The starting design is a nanobody of 117 residues, modelled with its CDR3 loop lying across the strands and helices of a bacterial PqqD family protein.

Target sequence: MYNFSDNIRIRTCDELSFLVNISNNTFFVLKTKTLKFLELKLNEGLTTNNLNIFDSNFISFIKELEKQNILEVNANEI

Starting design: EVQLVESGGGLVQPGGSLRLSCVGSGRIDEFLYTGWYRQAPGQEPEFLARISRGGSTDYADSVKGRFTISRDLAKSTVYLQMDYLKPEDTAVYYCNAVLSSFGLEAWGQGTQVTVSS

Structure prediction before any mutation:
Amino acid sequence: MYNFSDNIRIRTCDELSFLVNISNNTFFVLKTKTLKFLELKLNEGLTTNNLNIFDSNFISFIKELEKQNILEVNANEI
Amino acid sequence: EVQLVESGGGLVQPGGSLRLSCVGSGRIDEFLYTGWYRQAPGQEPEFLARISRGGSTDYADSVKGRFTISRDLAKSTVYLQMDYLKPEDTAVYYCNAVLSSFGLEAWGQGTQVTVSS
């Protein structure tokens, strides 16, 4: 199940949201609407099994977030 | 995993030149865009220049003819050559990269440029 990494801190300021990895101080920016859409999909239970039913652009986005250690696959959640 | 580190800032006299470097911790030709912004105190960030994955460049009108973006893929580095510097160019200069068509951006920590006599 995909979740935000424990090291990610998020601050929303109007149209932009800021994501900081506090373990290495890397800094990312995302439009707030895009972040809210992502949060909705995570709350609905995005998994490695159901990811491939989405379009290629969304799959690529999730894979990039995982590559950047923004998302992780958490085996502890059902 | 992507880290962007700016360097080359400093104090320079009006009319002088500086070259900023942005070193990425990966292959910069995997980013959709890599670019430069600046922010002076009390102002909104200002776009300066960007270079696409394919090497196409774009410039803000305010710096066209004075600033040049380039890259060295072997060194994973993007450069901003700044010529004919003016006091108005004093700002923190940031490198950024667009990582995804969904608009995910990575940003560096910034490097200070001060143009003063």

The effects described here come from structure prediction, so structures and outcomes alike are computed and may not reflect real binding. Numbering is sequential along each chain, and all mutations are in the binder.

Binder Leu99, Phe102 and Leu104 rest on a largely hydrophobic surface, while binder Glu105 and Trp107 form main-chain hydrogen bonds with target Val29 and Phe27, respectively.

## Trial 1

Leu99→Glu, Ser101→Gly and Gly103→Asp come together. Leu99 lies against target Phe28, Glu64 and Gln68, while the other two only graze the surface. Predicted binding suffers greatly, and no reliable pose emerges. Repulsion between Glu99 and target Glu64 may contribute.

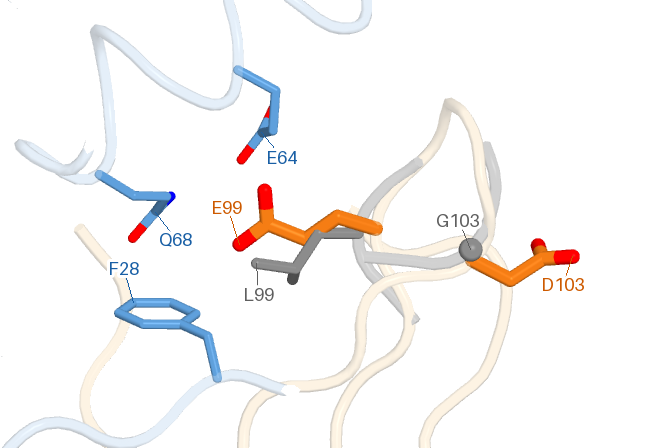
Leu99→Glu and Gly103→Asp on the earlier pose, with old side chains gray, new ones orange, and target Phe28, Glu64 and Gln68 blue. The close-ups each come from a single predicted structure, whose polar contacts are dashed; some don't hold up in repeat predictions, and the text doesn't count them.

## Trial 2

Glu30→Asp and Gly103→Leu accompany Leu104→Phe. Glu30 forms a salt bridge with target Lys67, and Leu104 sits among target Phe28, Leu30, Leu65 and Ile70. The combination is computed to reduce affinity sharply, leaving placement uncertain. The ring may be too bulky for the leucine's site.

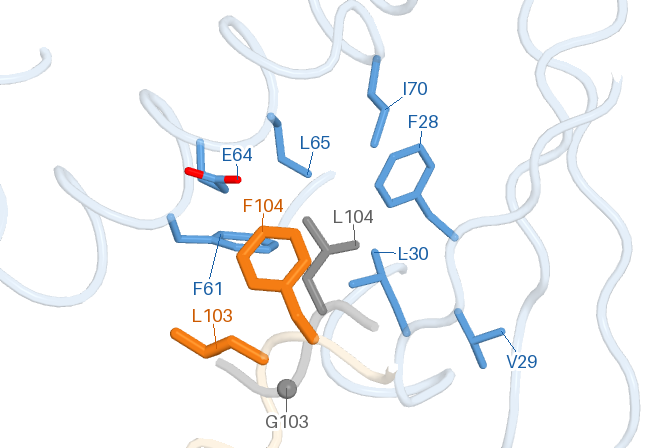
Leu104→Phe and Gly103→Leu with target Phe28, Leu30, Leu65 and Ile70.

## Trial 3

Phe102→Tyr alters the ring contacting target Thr34, Asn57, Phe58 and Phe61, and Glu105→Asp shortens the residue bonded to target Val29. One would expect weaker binding than for the best design so far. Both positions keep their contacts, which leaves the decline unexplained.

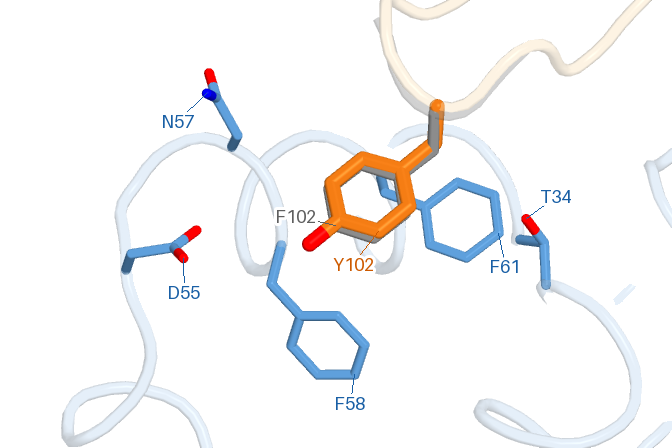
Phe102→Tyr with target Thr34, Asn57, Phe58 and Phe61.

## Trial 4

Glu30→Asp shortens the partner of target Lys67, and Leu104→Val shortens that of target Leu30 and Leu65. With both, the modelled hold loosens greatly. No dependable pose remains, and either shortening could be responsible.

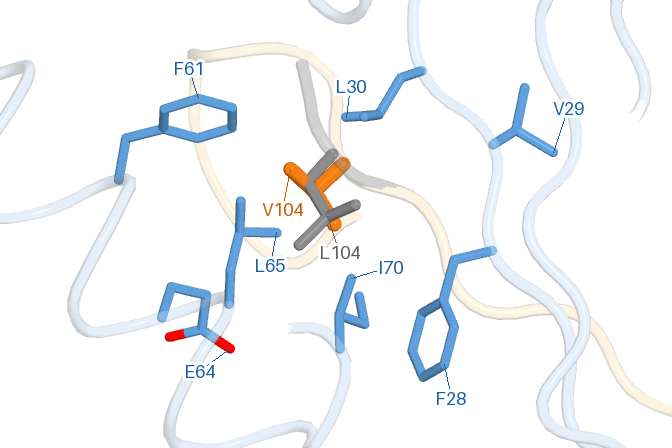
Leu104→Val with target Phe28, Leu30, Leu65 and Ile70.

## Trial 5

Glu30→Asp is now made alone, at the salt bridge to target Lys67. The predicted grip is about the same, and the mutation is not kept. Aspartate scarcely reaches the lysine, suggesting that the bridge contributes little.

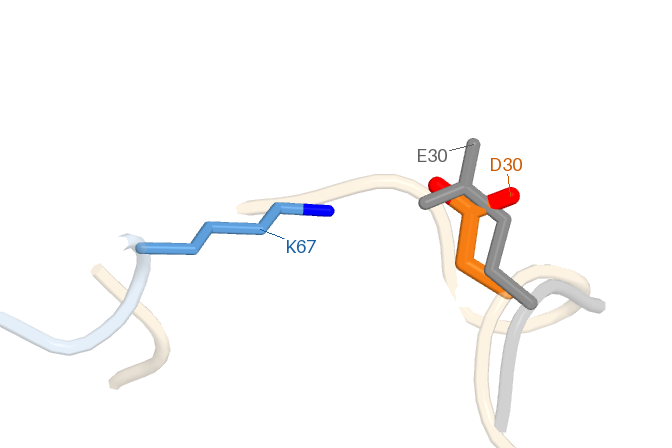
Glu30→Asp with target Lys67.

## Trial 6

Gly103→Val adds a side chain beside target Val29 and Leu30, and Glu105→Phe replaces the main-chain partner of that valine. The pair is expected to lower affinity substantially, and the binder cannot be placed reliably. Branching at position 103 may distort the loop.

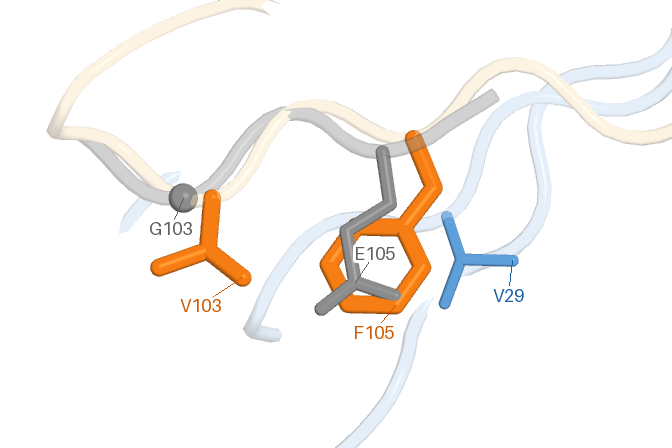
Glu105→Phe and Gly103→Val with target Val29.

## Trial 7

Leu99→Glu and Ala106→Lys replace two residues that touch target Phe28. In the model, this seems to hurt binding severely. No clear pose results, plausibly because the new charges are costly to bury on a nonpolar patch.

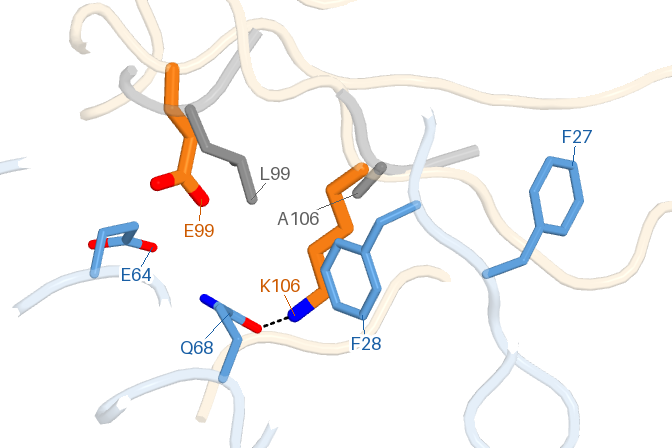
Leu99→Glu and Ala106→Lys with target Phe27, Phe28, Glu64 and Gln68.

## Trial 8

Leu104→Val alone changes the residue nestled among target Phe28, Leu30, Leu65 and Ile70. The prediction marks it as strongly affinity-reducing, with no trustworthy pose. Valine is probably too short to fill the site, which would suffice to explain trial 4.

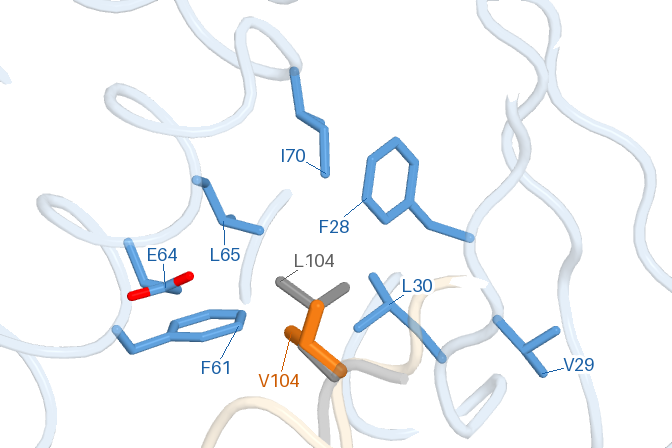
Leu104→Val with target Phe28, Leu30, Leu65 and Ile70.

## Trial 9

Ser100→Met enlarges a residue that grazes target Phe61, and Leu104→Tyr enlarges the one against target Leu30 and Leu65. One would expect this variant to bind far more weakly. Its placement is unresolved, and tyrosine's ring and hydroxyl may both suit the hydrophobic site poorly.

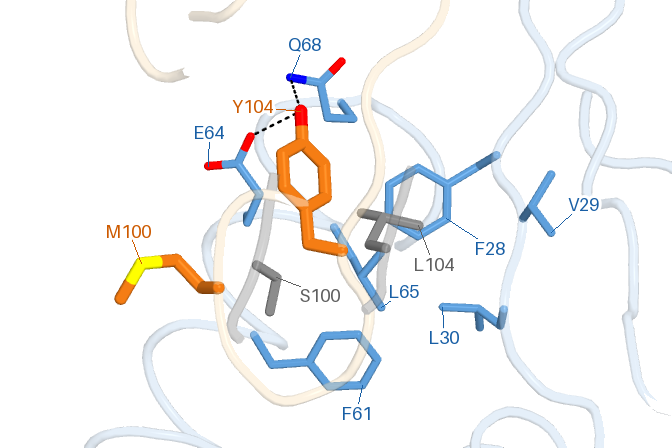
Leu104→Tyr and Ser100→Met with target Phe28, Leu30, Phe61 and Leu65.

## Trial 10

Phe102→Tyr, against target Phe58 and Phe61, is paired with Gly103→Ile, beside target Val29 and Leu30. With these mutations, the predicted hold loosens. No reliable pose is available to interpret, though isoleucine may restrict a bend that glycine allows.

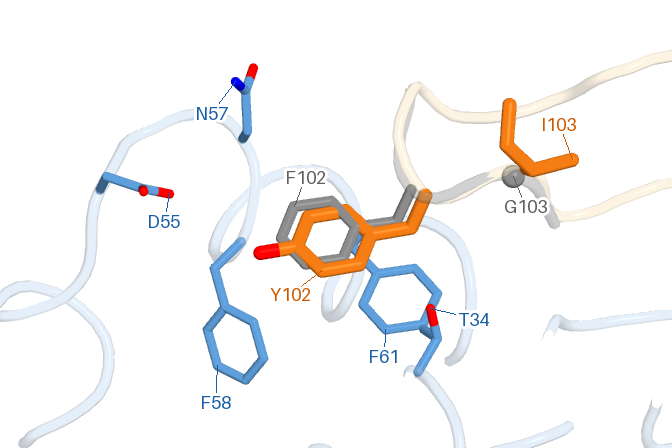
Phe102→Tyr and Gly103→Ile with target Thr34, Asn57, Phe58 and Phe61.

## Trial 11

Leu99→Phe, Phe102→Trp and Gly103→Leu enlarge residues next to target Phe28, Phe61 and Leu30, respectively. The variant's computed grip is far looser, and its position is uncertain. The combined bulk may prevent the loop from seating.

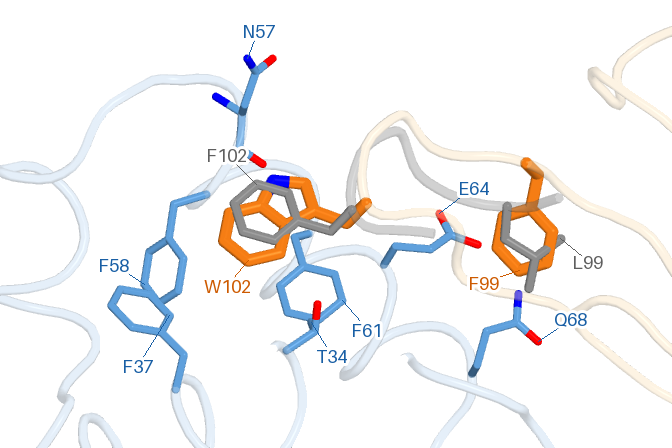
Phe102→Trp and Leu99→Phe with target Phe37, Phe58, Phe61 and Glu64.

## Trial 12

Ser100→Pro, at a faint contact with target Phe61, joins Leu104→Phe in the site lined by target Leu30 and Leu65. The pair is expected to lower affinity greatly and yields no settled pose. Proline may constrain the backbone, while the ring may again crowd the site.

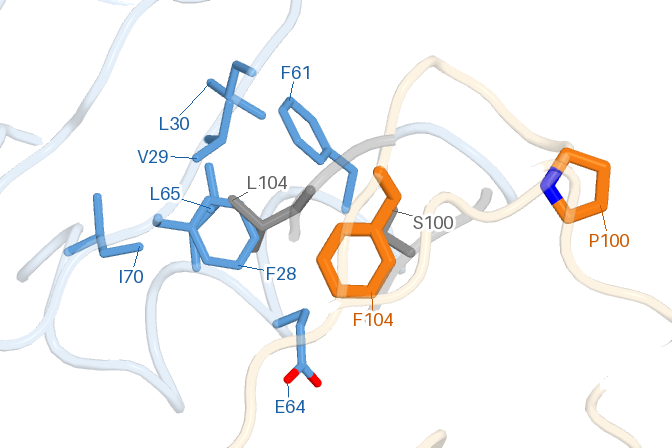
Leu104→Phe and Ser100→Pro with target Phe28, Leu30, Phe61 and Leu65.

## Trial 13

Glu105→Gln neutralizes the residue whose main chain bonds to target Val29. This seems to help predicted binding, and the variant becomes the best design so far. The hydrogen bond persists, so the gain may come from removing a charge near the interface while preserving side-chain length.

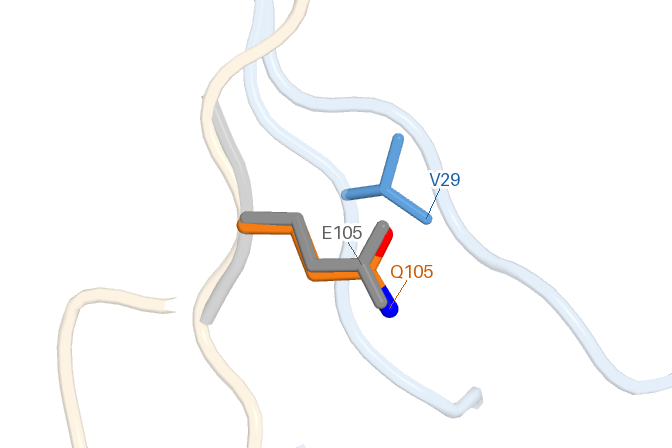
Glu105→Gln with target Val29.

## Trial 14

Gly103→Leu is added alone to the Gln105 design, where glycine lightly touches target Val29 and Leu30. It is computed to reduce affinity. Leucine makes only the same faint contacts, so it probably sacrifices backbone freedom without gaining useful packing.

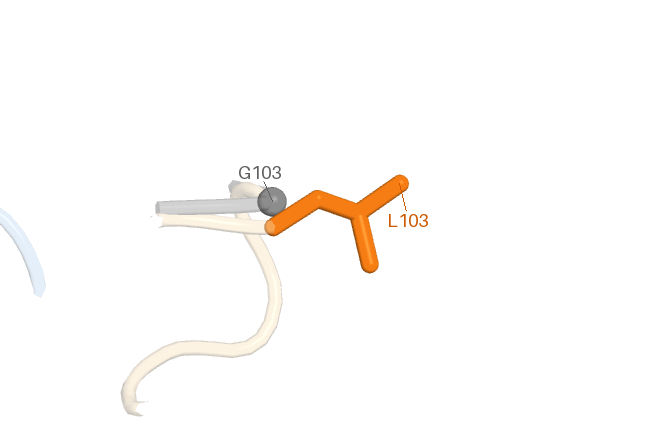
Gly103→Leu, with no target residue close enough to be drawn.

## Trial 15

Phe31→Tyr, Ser101→Thr and Phe102→Tyr are combined. Phe31 has no stable target contact, Ser101 brushes target Asn57, and Phe102 now meets target Phe37 as well as its original partners. One would expect tighter binding than for the best design so far, and all three mutations are carried forward.

The contacts are unchanged and do not explain the gain. Tyr102 also appears in two variants predicted to bind more weakly, so it cannot be credited alone.

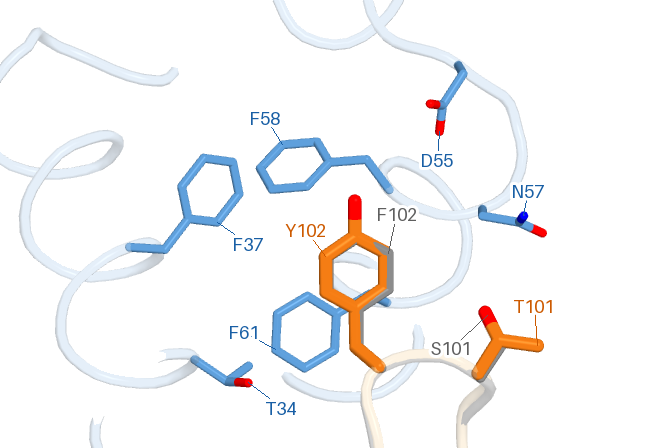
Phe102→Tyr and Ser101→Thr with target Thr34, Phe37, Asn57, Phe58 and Phe61.

## Trial 16

Leu99→Tyr, Ser100→Leu and Gln105→Trp enlarge residues beside target Phe28, Phe61 and Val29, respectively. With all three, the modelled hold loosens sharply. The binder has no well-defined position, perhaps because the loop is overcrowded.

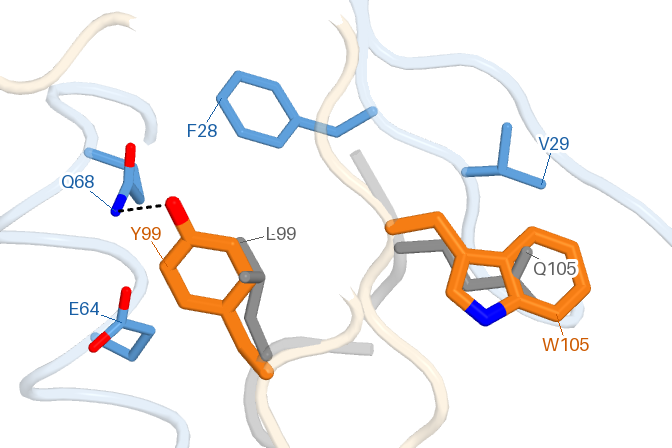
Gln105→Trp and Leu99→Tyr with target Phe28, Val29, Glu64 and Gln68.

## Trial 17

Thr101→Tyr, Leu104→Asp and Gln105→Met alter neighbors of target Asn57, Leu65 and Val29, respectively. The predicted grip is far looser than before, with no credible pose. Burying aspartate among hydrophobic side chains is a likely penalty, although its effect is not isolated.

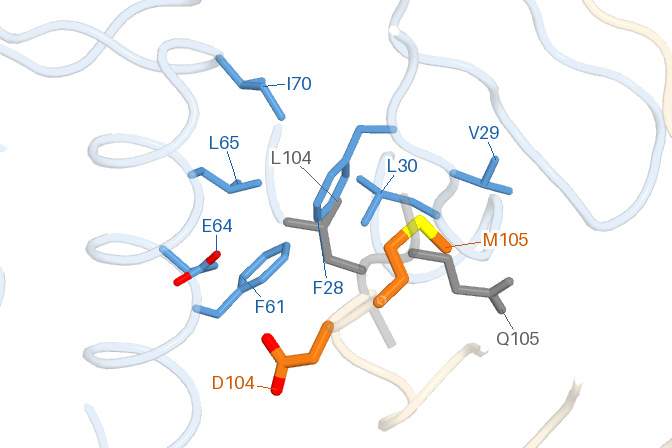
Leu104→Asp and Gln105→Met with target Phe28, Val29, Leu30 and Leu65.

## Trial 18

Tyr102→Trp, Gly103→Glu and Leu104→Ile change the stretch that runs from target Phe58 to target Leu30 and Ile70. They are expected to lower affinity greatly, and placement is unreliable. A larger ring, a new charge and altered branching could each disturb the fit.

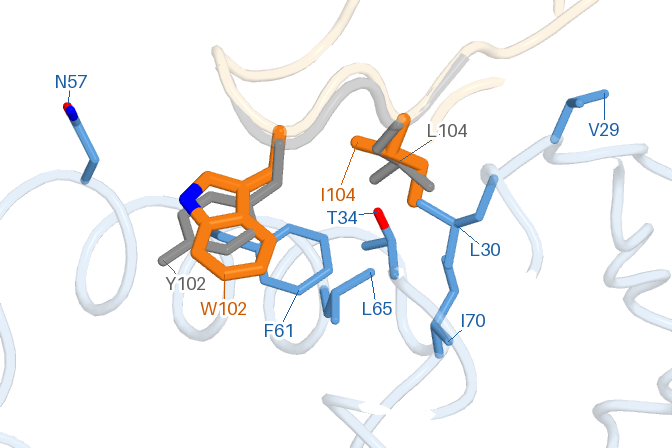
Tyr102→Trp and Leu104→Ile with target Leu30, Thr34, Phe61 and Leu65.

## Trial 19

Thr57→Ile in CDR2 and Val98→Glu in CDR3 replace residues without lasting target contacts. Predicted binding improves, and both are kept.

Neither new residue engages the target steadily. Elsewhere, binder Val2 and Gln3 lose their packing against target Gln68 and Thr26, binder Glu30 loses its salt bridge, and binder Glu44 approaches the like-charged target Asp14. These shifts do not explain the gain, which may reflect an indirect effect on loop conformation.

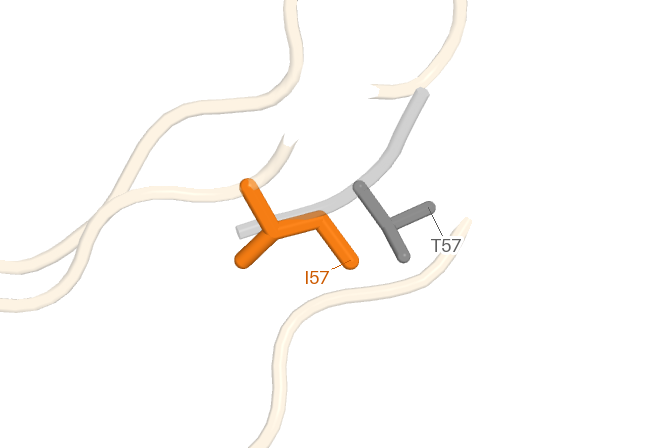
Thr57→Ile, with no target residue close enough to be drawn.

## The resulting design

The best design overall comes from trial 19 and carries Phe31→Tyr, Thr57→Ile, Val98→Glu, Ser101→Thr, Phe102→Tyr and Glu105→Gln. It is predicted to bind far better than the starting design, with moderate confidence in the modelled interface.

Final sequence: EVQLVESGGGLVQPGGSLRLSCVGSGRIDEYLYTGWYRQAPGQEPEFLARISRGGSIDYADSVKGRFTISRDLAKSTVYLQMDYLKPEDTAVYYCNAELSTYGLQAWGQGTQVTVSS

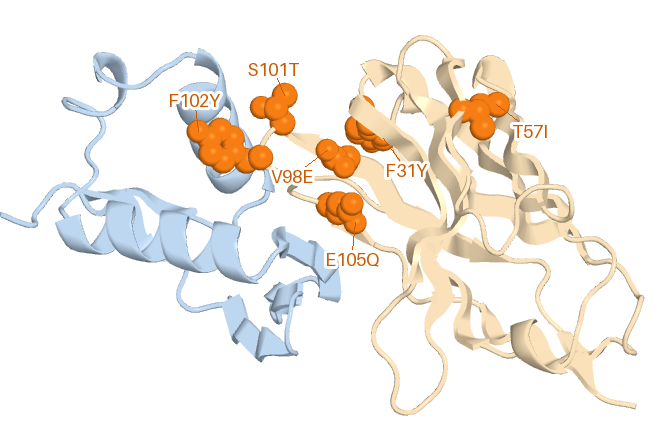
The final complex, with the target pale blue, the binder pale orange and side chains that differ from the start as orange spheres.

The predictions favor a binder whose CDR3 matches the target's hydrophobic surface in shape as well as chemistry. Leucine is preferred at position 104, against target Phe28, Leu30, Leu65 and Ile70, where even valine is strongly disfavored. Position 102 suits phenylalanine or tyrosine against target Phe37, Phe58 and Phe61, and position 99 suits leucine beside target Glu64 and Gln68, although alternatives at these two positions appear only in combinations.

Glycine is favored at position 103, and glutamine over glutamate at 105, where the main chain joins that of binder Trp107 in pairing with the target strand. The salt bridge to target Lys67 appears dispensable. The predictions argue against new charges at binder positions 99, 104 and 106, added bulk at 103, and larger aromatic side chains at 99, 102, 104 and 105.